# Design review: a nanobody against Tsukamurella ketohydroxyglutarate aldolase

Target, the aldolase or possibly one domain of it: MTPVTVTLSCAHDALDSTVEAVRATGLRVDQVLRNLGVVTGEVDPTKIAALREVDGVGAVEPAQGFTTPSPDDTVQ

Starting nanobody: QVQLVESGGGLVQPGGSLRLSCAASGFTISDYTMAWFRQAPGKEREGVSWLLTKIDFTTYVDSVKDRFTISRHNANNTVYLQMNMLKPEDTAIYYCAAVSPRQEYVDGPYMEYWGQGTQVTVSS

In silico complex, binder last:
């Protein structure tokens, strides 16, 4: 399995059903940030394309090498 | 006993910078999701930034993107919030919060531990 970040594009009242749809597609859900529509988890790499096709999913990005700027400290 | 202790708040002029610190004790910050929240006068407390565990992913509310940076220093067991280009609307009490990795949801109602808060005031 590979770590991914899923960005949701659905309306807020469809968020819970969209999370369940990505789970049913094969995402092992780790964390959900409902207010921002972000879901992190792990998935078989062969299923990443299927995740992207789920209604309400805006993006799926592999988590390795995905970072934000950290000017003062090391996160890794 | 878990404790979160914020520091670094204060009065700053618009366009200025502050760095908030959150010293954690009773747990290892790299094992937890760490977050910053804020509550402005007359408003509900809102999430500002998250450092999600497992993949070390950081994210921010849109209003602070490119201005605020969450980070951690594992040797000090401390989380930071670097706040740049501060605006009057950033005036609030800023809270450090934590939730264990067993909790799937990481929004405010699901946070397990809260600091006492530190006041940030941005005014000319």
């Amino acid at each position: 399995m590979t770590p991914v970040t899923v960005t949701l594009s659905c309306a807020h009242d469809a968020l819970d059903s969209t999370v369940e749809a990505v789970r049913a597609t094969g995402l092992r859900v780790d964390q959900v940030l409902r207010n921002l529509g972000v879901v992190t988890g792990e998935v078989d790499p062969t299923k990443i394309a299927a995740l992207r096709e789920v209604d309400g999913v805006g993006a799926v990005e592999p988590a390795q090498g995905f970072t934000t700027p950290s000017p003062d400290d090391t996160v890794q | 006993q878990v404790q979160l202790v914020e520091s670094g708040g204060g009065l700053v002029q618009p366009g200025g910078s502050l760095r908030l610190s959150c010293a954690a004790s009773g747990f290892t910050i790299s094992d937890y999701t760490m977050a910053w929240f804020r509550q402005a006068p007359g408003k509900e407390r809102e999430g500002v930034s998250w450092l999600l565990t497992k993949i070390d992913f950081t994210t921010y509310v849109d209003s602070v993107k490119d201005r605020f940076t969450i980070s951690r220093h594992n040797a000090n067991n401390t989380v930071y919030l670097q706040m740049n280009m501060l605006k009057p609307e950033d005036t609030a009490i800023y809270y450090c919060a934590a939730v264990s990795p067993r909790q799937e949801y990481v929004d405010g109602p699901y946070m397990e531990y809260w600091g006492q808060g530190t006041q940030v005031t941005v005014s000319s």

The site centred on the target's Val29–Leu33 strand and the helical residues Arg34–Leu36 after it. In the binder's CDR3, Glu104 and Val106 formed backbone-to-backbone hydrogen bonds with target Val32, and Asp107 bonded to the backbone of target Arg34 and Asn35. In CDR2, Trp50 covered target Leu33 and Leu36, Leu52 met target Gln31, and Ile55 reached target Pro3 and Thr40.

Numbering runs sequentially along each chain and follows no antibody scheme. All structures and outcomes here are computed predictions, and none was tested in the laboratory. Each candidate was made from the parent sequence, meaning the best design up to that point.

## 1. Q103S

When Q103S was put into the binder, predicted affinity fell, and the parent sequence was kept. Gln103 in CDR3 had only grazed target Asp30, and the serine variant could not be placed reliably on the target. So light a contact did not explain the loss.

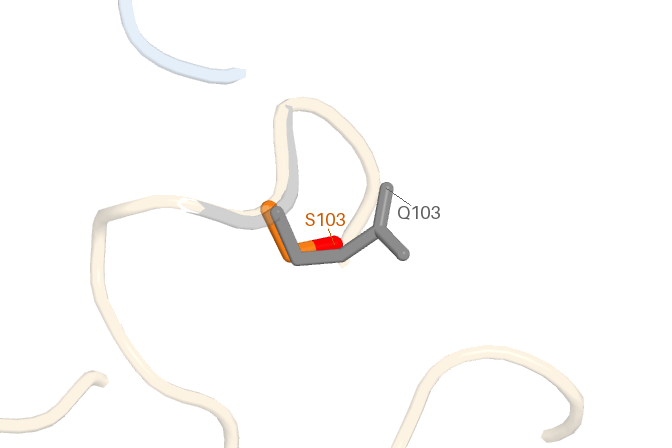
Q103S, with no target residue near enough to draw; close-ups show the old side chain in gray, the new one in orange and target residues in blue. Each close-up shows one of several predicted models, with close polar atoms joined by dashes; the text counts only contacts that most of the models share.

## 2. D56M/E104Y

With D56M/E104Y, the binder ranked below the parent sequence in predicted binding. Asp56 in CDR2 had only brushed target Gln76, whereas Glu104 had formed a salt bridge with target Arg23 and lain against Val29 and Val32. No dependable binding mode emerged. Tyrosine may have fitted poorly beside the strand, but its effect was not separated from that of methionine.

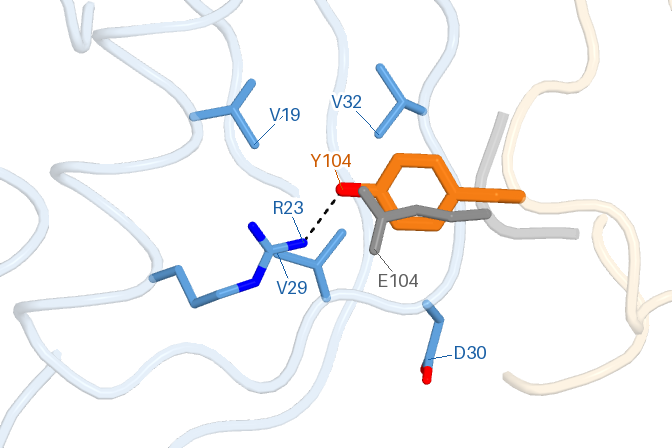
E104Y with target Val19, Arg23, Val29, Asp30 and Val32.

## 3. T33S/F57W

T33S/F57W, compared with the parent sequence, was predicted to preserve affinity and was not adopted. In CDR1, Ser33 kept threonine's hydroxyl and its hydrogen bond to target Gln31. In CDR2, the larger Trp57 rested on target Thr5, Val38 and Thr40, which phenylalanine had only skimmed. Binder Gln103 also gained a backbone hydrogen bond to target Gln31, yet the added contact brought no clear benefit.

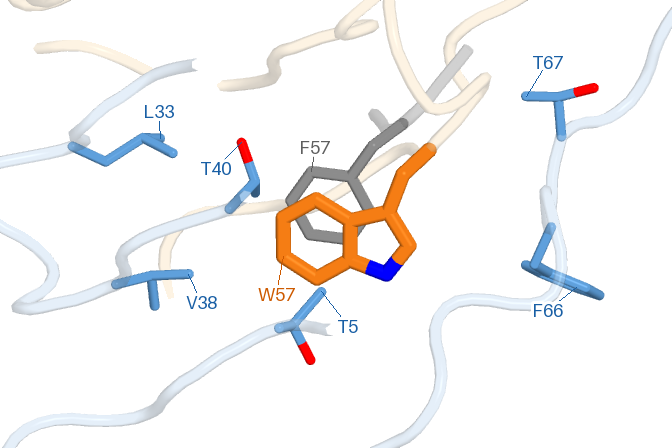
F57W with target Thr5, Leu33, Val38, Thr40 and Phe66.

## 4. D107T

Once D107T was introduced, predicted affinity fell sharply. Binder Asp107 had lain against target Leu33 and Arg34 while hydrogen bonding to the backbone of Arg34 and Asn35. A carboxylate suits the exposed amides at the start of a helical turn, and neutral, branched threonine probably could not replace it. The variant's position on the target was uncertain.

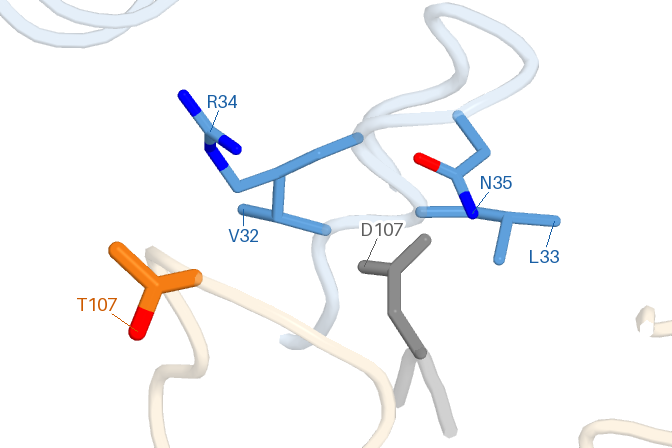
D107T laid onto the parent's pose, with target Val32, Leu33, Arg34 and Asn35.

## 5. I55M

With I55M, the binder ranked alongside the parent sequence in predicted binding. Methionine in this CDR2 position met the same target residues as isoleucine, Pro3 and Thr40. That patch appeared to accept either hydrophobic shape, and Ile55 was retained.

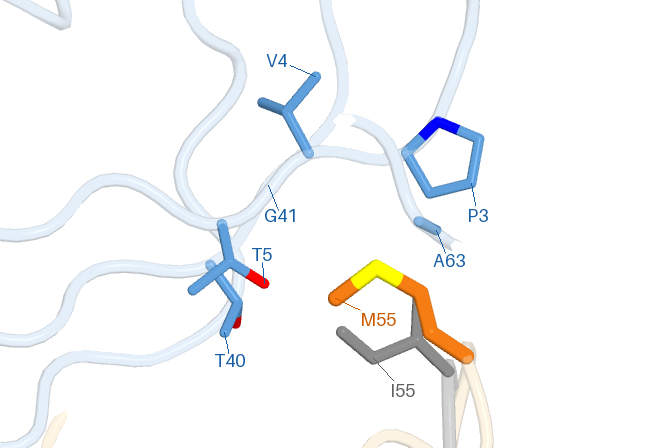
I55M with target Pro3, Thr5, Thr40 and Ala63.

## 6. L52F/E104L

L52F/E104L was predicted to enhance affinity greatly, and this candidate became the parent sequence. Binder Leu52 had contacted only target Gln31, while Phe52 extended to Leu33 and Thr40 as well. Binder Leu104 gave up the salt bridge to target Arg23 and the contact with Val29, but kept its packing and backbone bond with Val32. Binder Ser100 and Gln103 gained backbone hydrogen bonds to target Gln31.

The broad aromatic ring plausibly covered the target's strands more fully, although neither edit was tried alone. The salt bridge was evidently dispensable in this combination.

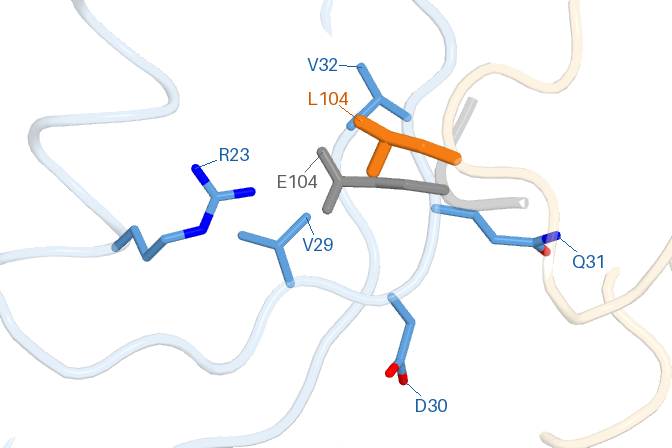
E104L with target Arg23 and Val29 through Val32.

## 7. F52S/V106F

When F52S/V106F went into the binder, predicted affinity dropped steeply, and no convincing complex was found. Serine removed the ring that had covered target Gln31, Leu33 and Thr40. Binder Val106 had sat against target Gln31 and Leu33 while its backbone paired with Val32, so phenylalanine may have crowded that pairing. Either edit could have caused the loss.

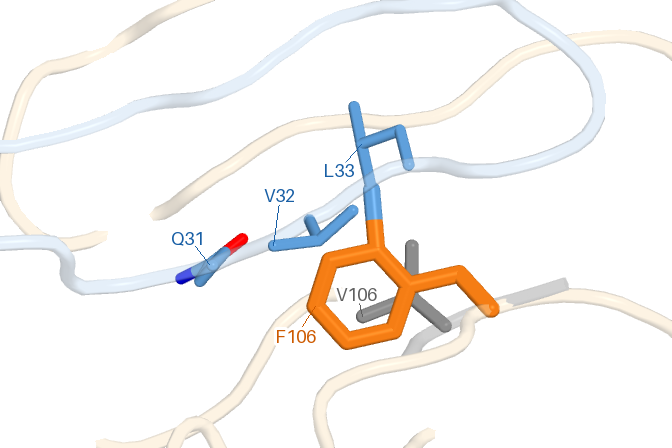
V106F with target Gln31, Val32 and Leu33.

## 8. T28S

With T28S, the binder ranked level with the parent sequence in modelled binding. Neither threonine nor serine made a lasting target contact from this CDR1 position, consistent with the lost methyl group mattering little. The edit was not carried forward.

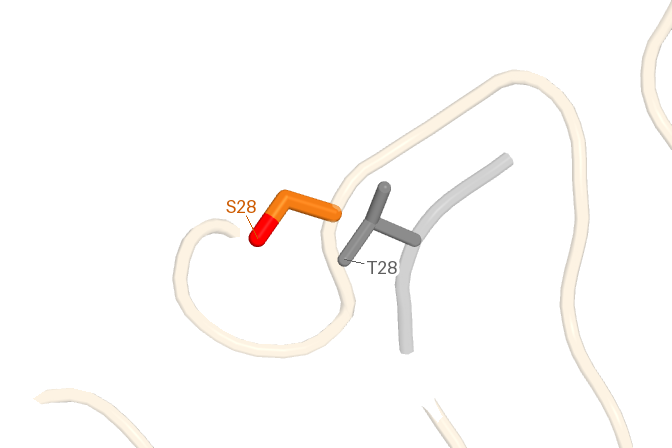
T28S, with no target residue close enough to be drawn.

## 9. F52L/L104S

F52L/L104S, compared with the parent sequence, was predicted to reduce affinity severely. Binder position 52 returned to leucine, which had earlier reached target Gln31 but not Leu33 or Thr40, and position 104 lost its hydrophobic side chain beside target Val32. The binding mode became uncertain, possibly because both loops had less nonpolar surface to bury.

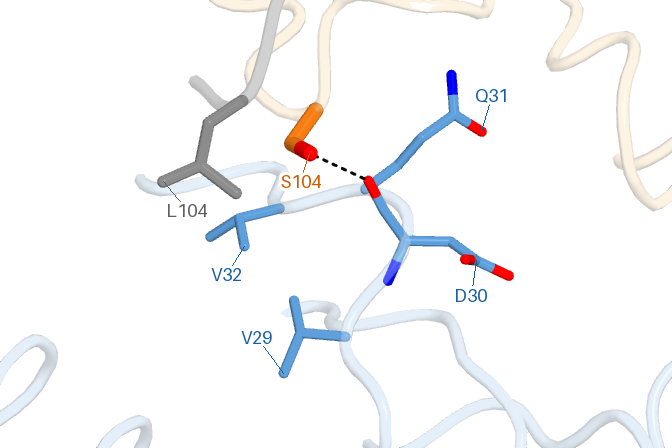
L104S with target Val29, Asp30, Gln31 and Val32.

## 10. W50E/D107A

Putting W50E/D107A into the binder lowered predicted affinity by a wide margin and left no trustworthy pose. Glutamate placed a charge where binder Trp50 had covered the hydrophobic target residues Leu33 and Leu36. Alanine removed the carboxylate that had bonded to the backbone of target Arg34 and Asn35. Both changes looked chemically unfavorable, though their shares were unresolved.

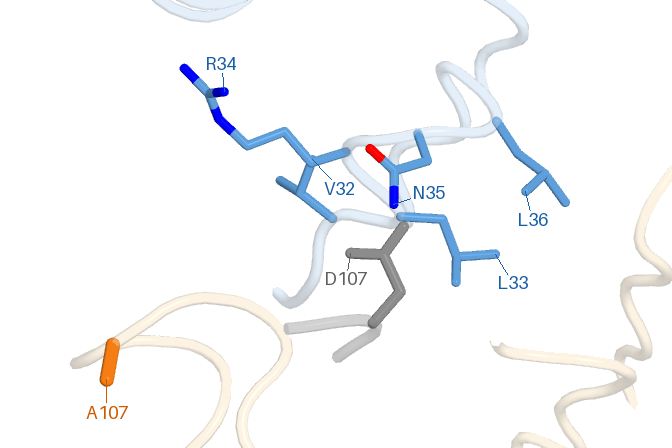
D107A laid onto the parent's pose, with target Val32 through Leu36.

## 11. F52I/Y105R

With F52I/Y105R, the binder ranked far below the parent sequence in predicted binding and could not be positioned with confidence. Binder Phe52 had spanned target Gln31, Leu33 and Thr40, and binder Tyr105 had lain along target Val32 and Arg34. Isoleucine may have lacked the ring's reach, while the new arginine may have been repelled by target Arg34.

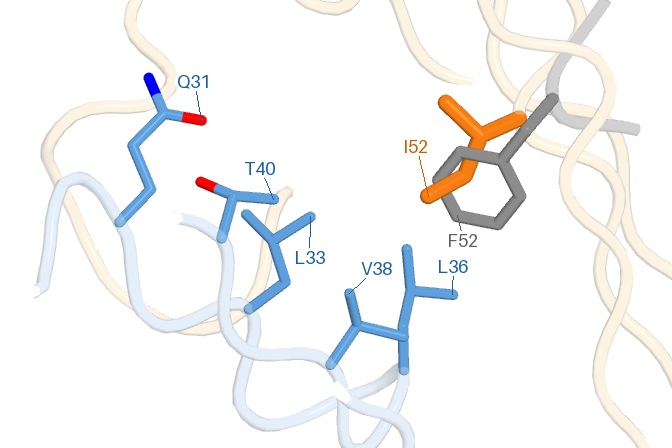
F52I with target Gln31, Leu33, Leu36, Val38 and Thr40.

## 12. S100L

S100L was predicted to cut affinity heavily relative to the parent sequence. Ser100 in CDR3 had made a backbone hydrogen bond to target Gln31, and the leucine variant had no well-defined placement. That bond alone did not explain so large a loss. The loop may have needed a small or polar residue here to hold its shape.

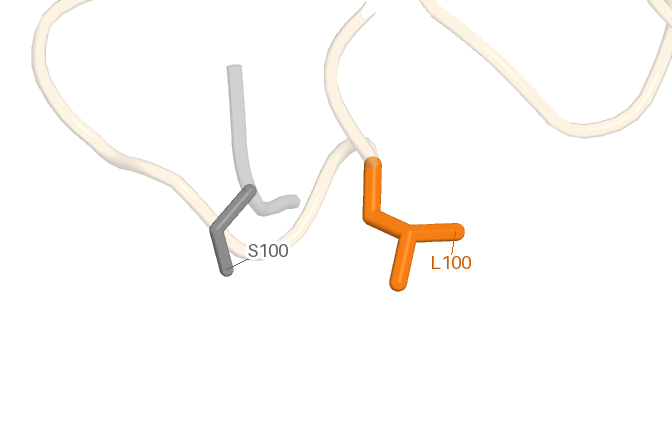
S100L, with no target residue within drawing distance.

## 13. F52P/L104T

When F52P/L104T was introduced, computed affinity fell a long way, and the complex was no longer modelled reliably. Proline removed the binder's aromatic contact with target Gln31, Leu33 and Thr40 and may have distorted CDR2. Threonine offered target Val32 less hydrophobic surface than binder Leu104 had. The two effects could not be told apart.

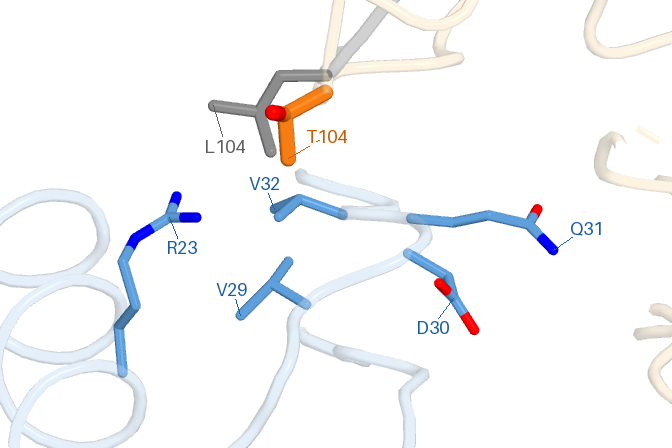
L104T with target Arg23 and Val29 through Val32.

## 14. I55V

With I55V, the binder ranked below the parent sequence in predicted binding. In this parent, Ile55 lay against target Thr40 and Ala63, whereas the shorter valine met Pro3 instead. Binder Phe57 lost its contact with target Val38, and a new salt bridge from binder Lys54 to target Asp30 did not compensate. Together with the neutral methionine result, this suggested that side-chain length mattered here.

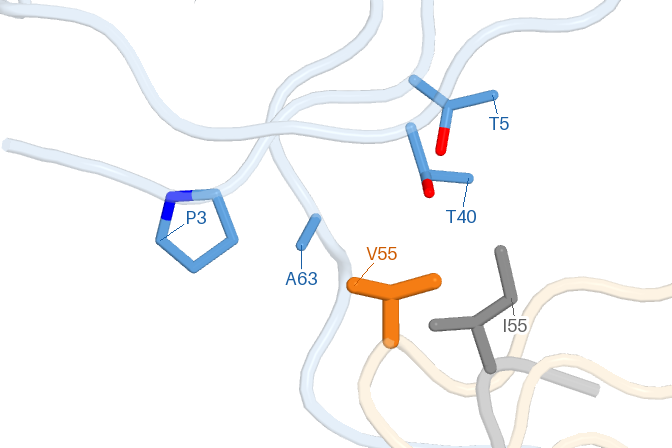
I55V with target Pro3, Thr5, Thr40 and Ala63.

## 15. F52L/Q103P

F52L/Q103P, compared with the parent sequence, was predicted to weaken affinity greatly, and no credible pose remained. Leucine probably covered less of target Gln31, Leu33 and Thr40 than binder Phe52 had. Proline, which lacks an amide hydrogen and restricts the chain, may have disrupted the backbone bond between binder Gln103 and target Gln31.

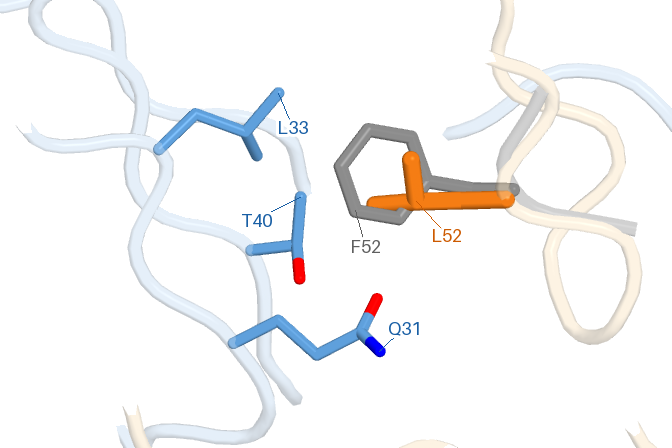
F52L with target Gln31, Leu33 and Thr40.

## 16. F57Y/Y105A

When the binder received F57Y/Y105A, predicted affinity fell sharply and its placement became doubtful. Tyrosine added a hydroxyl to the ring at binder position 57, which had rested on target Thr5 and Val38. Alanine removed the CDR3 ring that had lain against target Val32 and Arg34. That was the larger chemical change, but it was not tested alone.

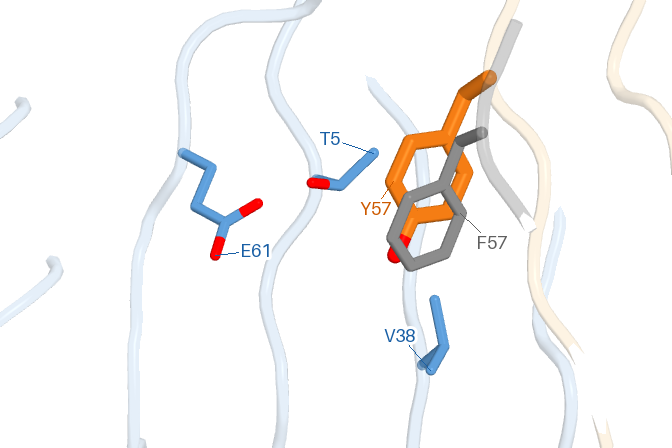
F57Y with target Thr5, Val38 and Glu61.

## 17. Q103S

With Q103S, the binder ranked above the parent sequence in predicted binding, and the edit was carried forward. Ser103 kept the backbone hydrogen bond to target Gln31, while binder Phe52 lost its contact with target Leu33, so the contacts did not account for the gain. The same edit had hurt in candidate 1, before L52F/E104L. Its value therefore depended on the surrounding sequence, perhaps through the way CDR3 sat against the strand.

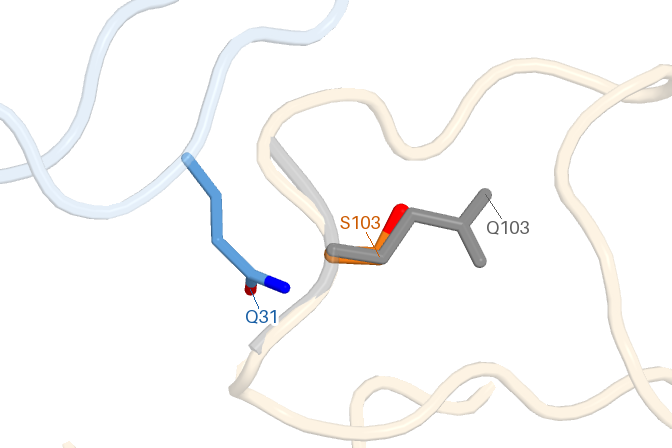
Q103S with target Gln31.

## 18. P101N/G108E

P101N/G108E was predicted to enhance affinity, and both edits entered the parent sequence. In CDR3, Pro101 had only brushed target Gln31, whereas Asn101 made a backbone hydrogen bond to it. Binder Phe52 also gained packing against that glutamine. Neither glycine nor glutamate at binder position 108 held a steady target contact. Replacing proline may have freed the loop to form the bond, though an indirect contribution from Glu108 could not be excluded.

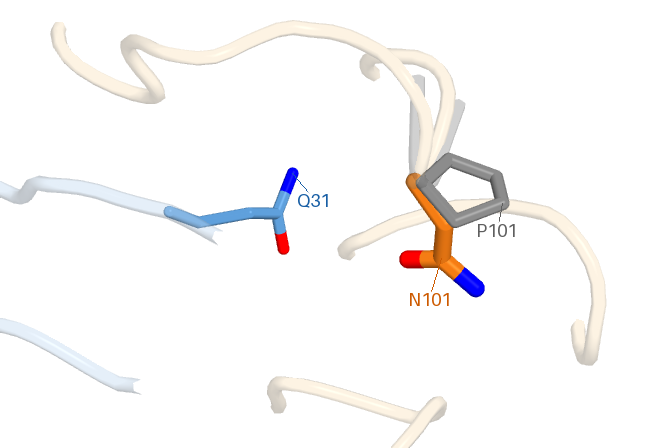
P101N with target Gln31.

## 19. I55S/V106A

When I55S/V106A was put into the binder, predicted affinity fell, and the parent sequence stood. Binder Ser55 only grazed target Pro3, where isoleucine had reached Thr40 and Ala63. Binder Ala106 kept the backbone bond with target Val32 and the contact with Leu33, but lost Gln31. The pose shifted, and binder Phe52 regained target Leu33. The smaller side chains probably filled the interface less well.

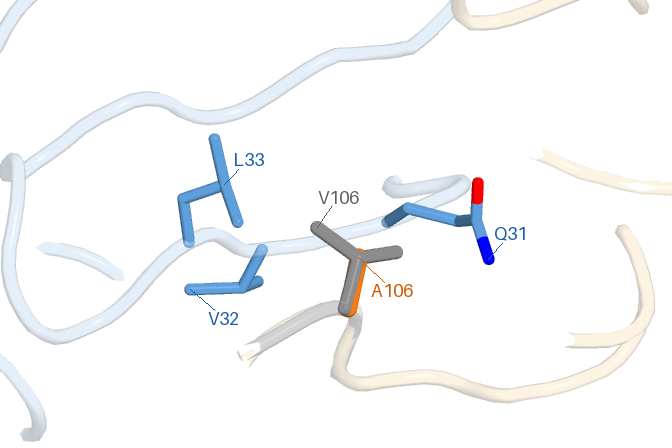
V106A with target Gln31, Val32 and Leu33.

## The final design

Candidate 18 was the best overall. It carried L52F/P101N/Q103S/E104L/G108E, ranked far above the starting nanobody in predicted binding, and had a confidently modelled interface.

Final sequence: QVQLVESGGGLVQPGGSLRLSCAASGFTISDYTMAWFRQAPGKEREGVSWLFTKIDFTTYVDSVKDRFTISRHNANNTVYLQMNMLKPEDTAIYYCAAVSNRSLYVDEPYMEYWGQGTQVTVSS

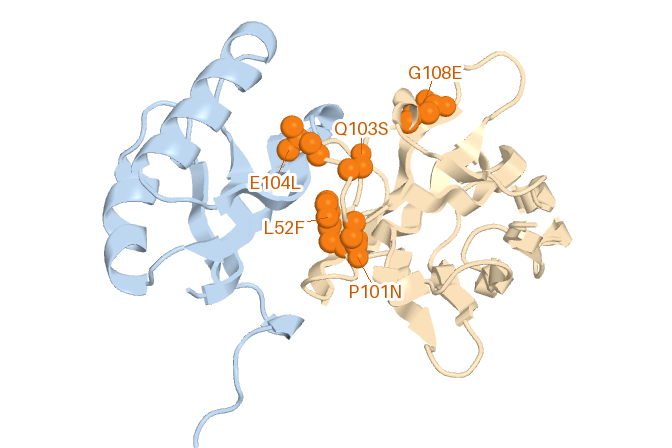
The whole final complex, with the target in pale blue, the binder in pale orange and side chains that differ from the start as orange spheres.

## What this target wants from a binder

The predictions favored a CDR3 that paired with the target's strand, with binder positions 104 and 106 bonded to the backbone of target Val32. Target Gln31 was the polar hub, hydrogen bonded to binder Thr33, Ser100, Asn101 and Ser103. Single edits gave the strongest support to serine at binder position 100 and to aspartate at 107, which met the backbone of target Arg34 and Asn35. Serine at 103 helped only with L52F/E104L in place.

Around these bonds, the predictions favored hydrophobic cover. In the binder, that meant Trp50 over target Leu33 and Leu36, Phe52 over target Gln31 and Thr40, Leu104 and a compact Val106 along the strand, and Tyr105 beside target Val32 and Arg34. These preferences, like that for Asn101, came from paired edits and were less certain individually. Binder position 55 did best with a hydrophobic side chain long enough to reach target Thr40.

The changes to avoid were leucine at binder position 100, loss of the carboxylate at 107 and shortening at 55. Every combination that removed an aromatic ring at 50, 52 or 105, or resized Val106, was also predicted to bind worse. Extra contacts and salt bridges were not in themselves a reliable guide to predicted affinity.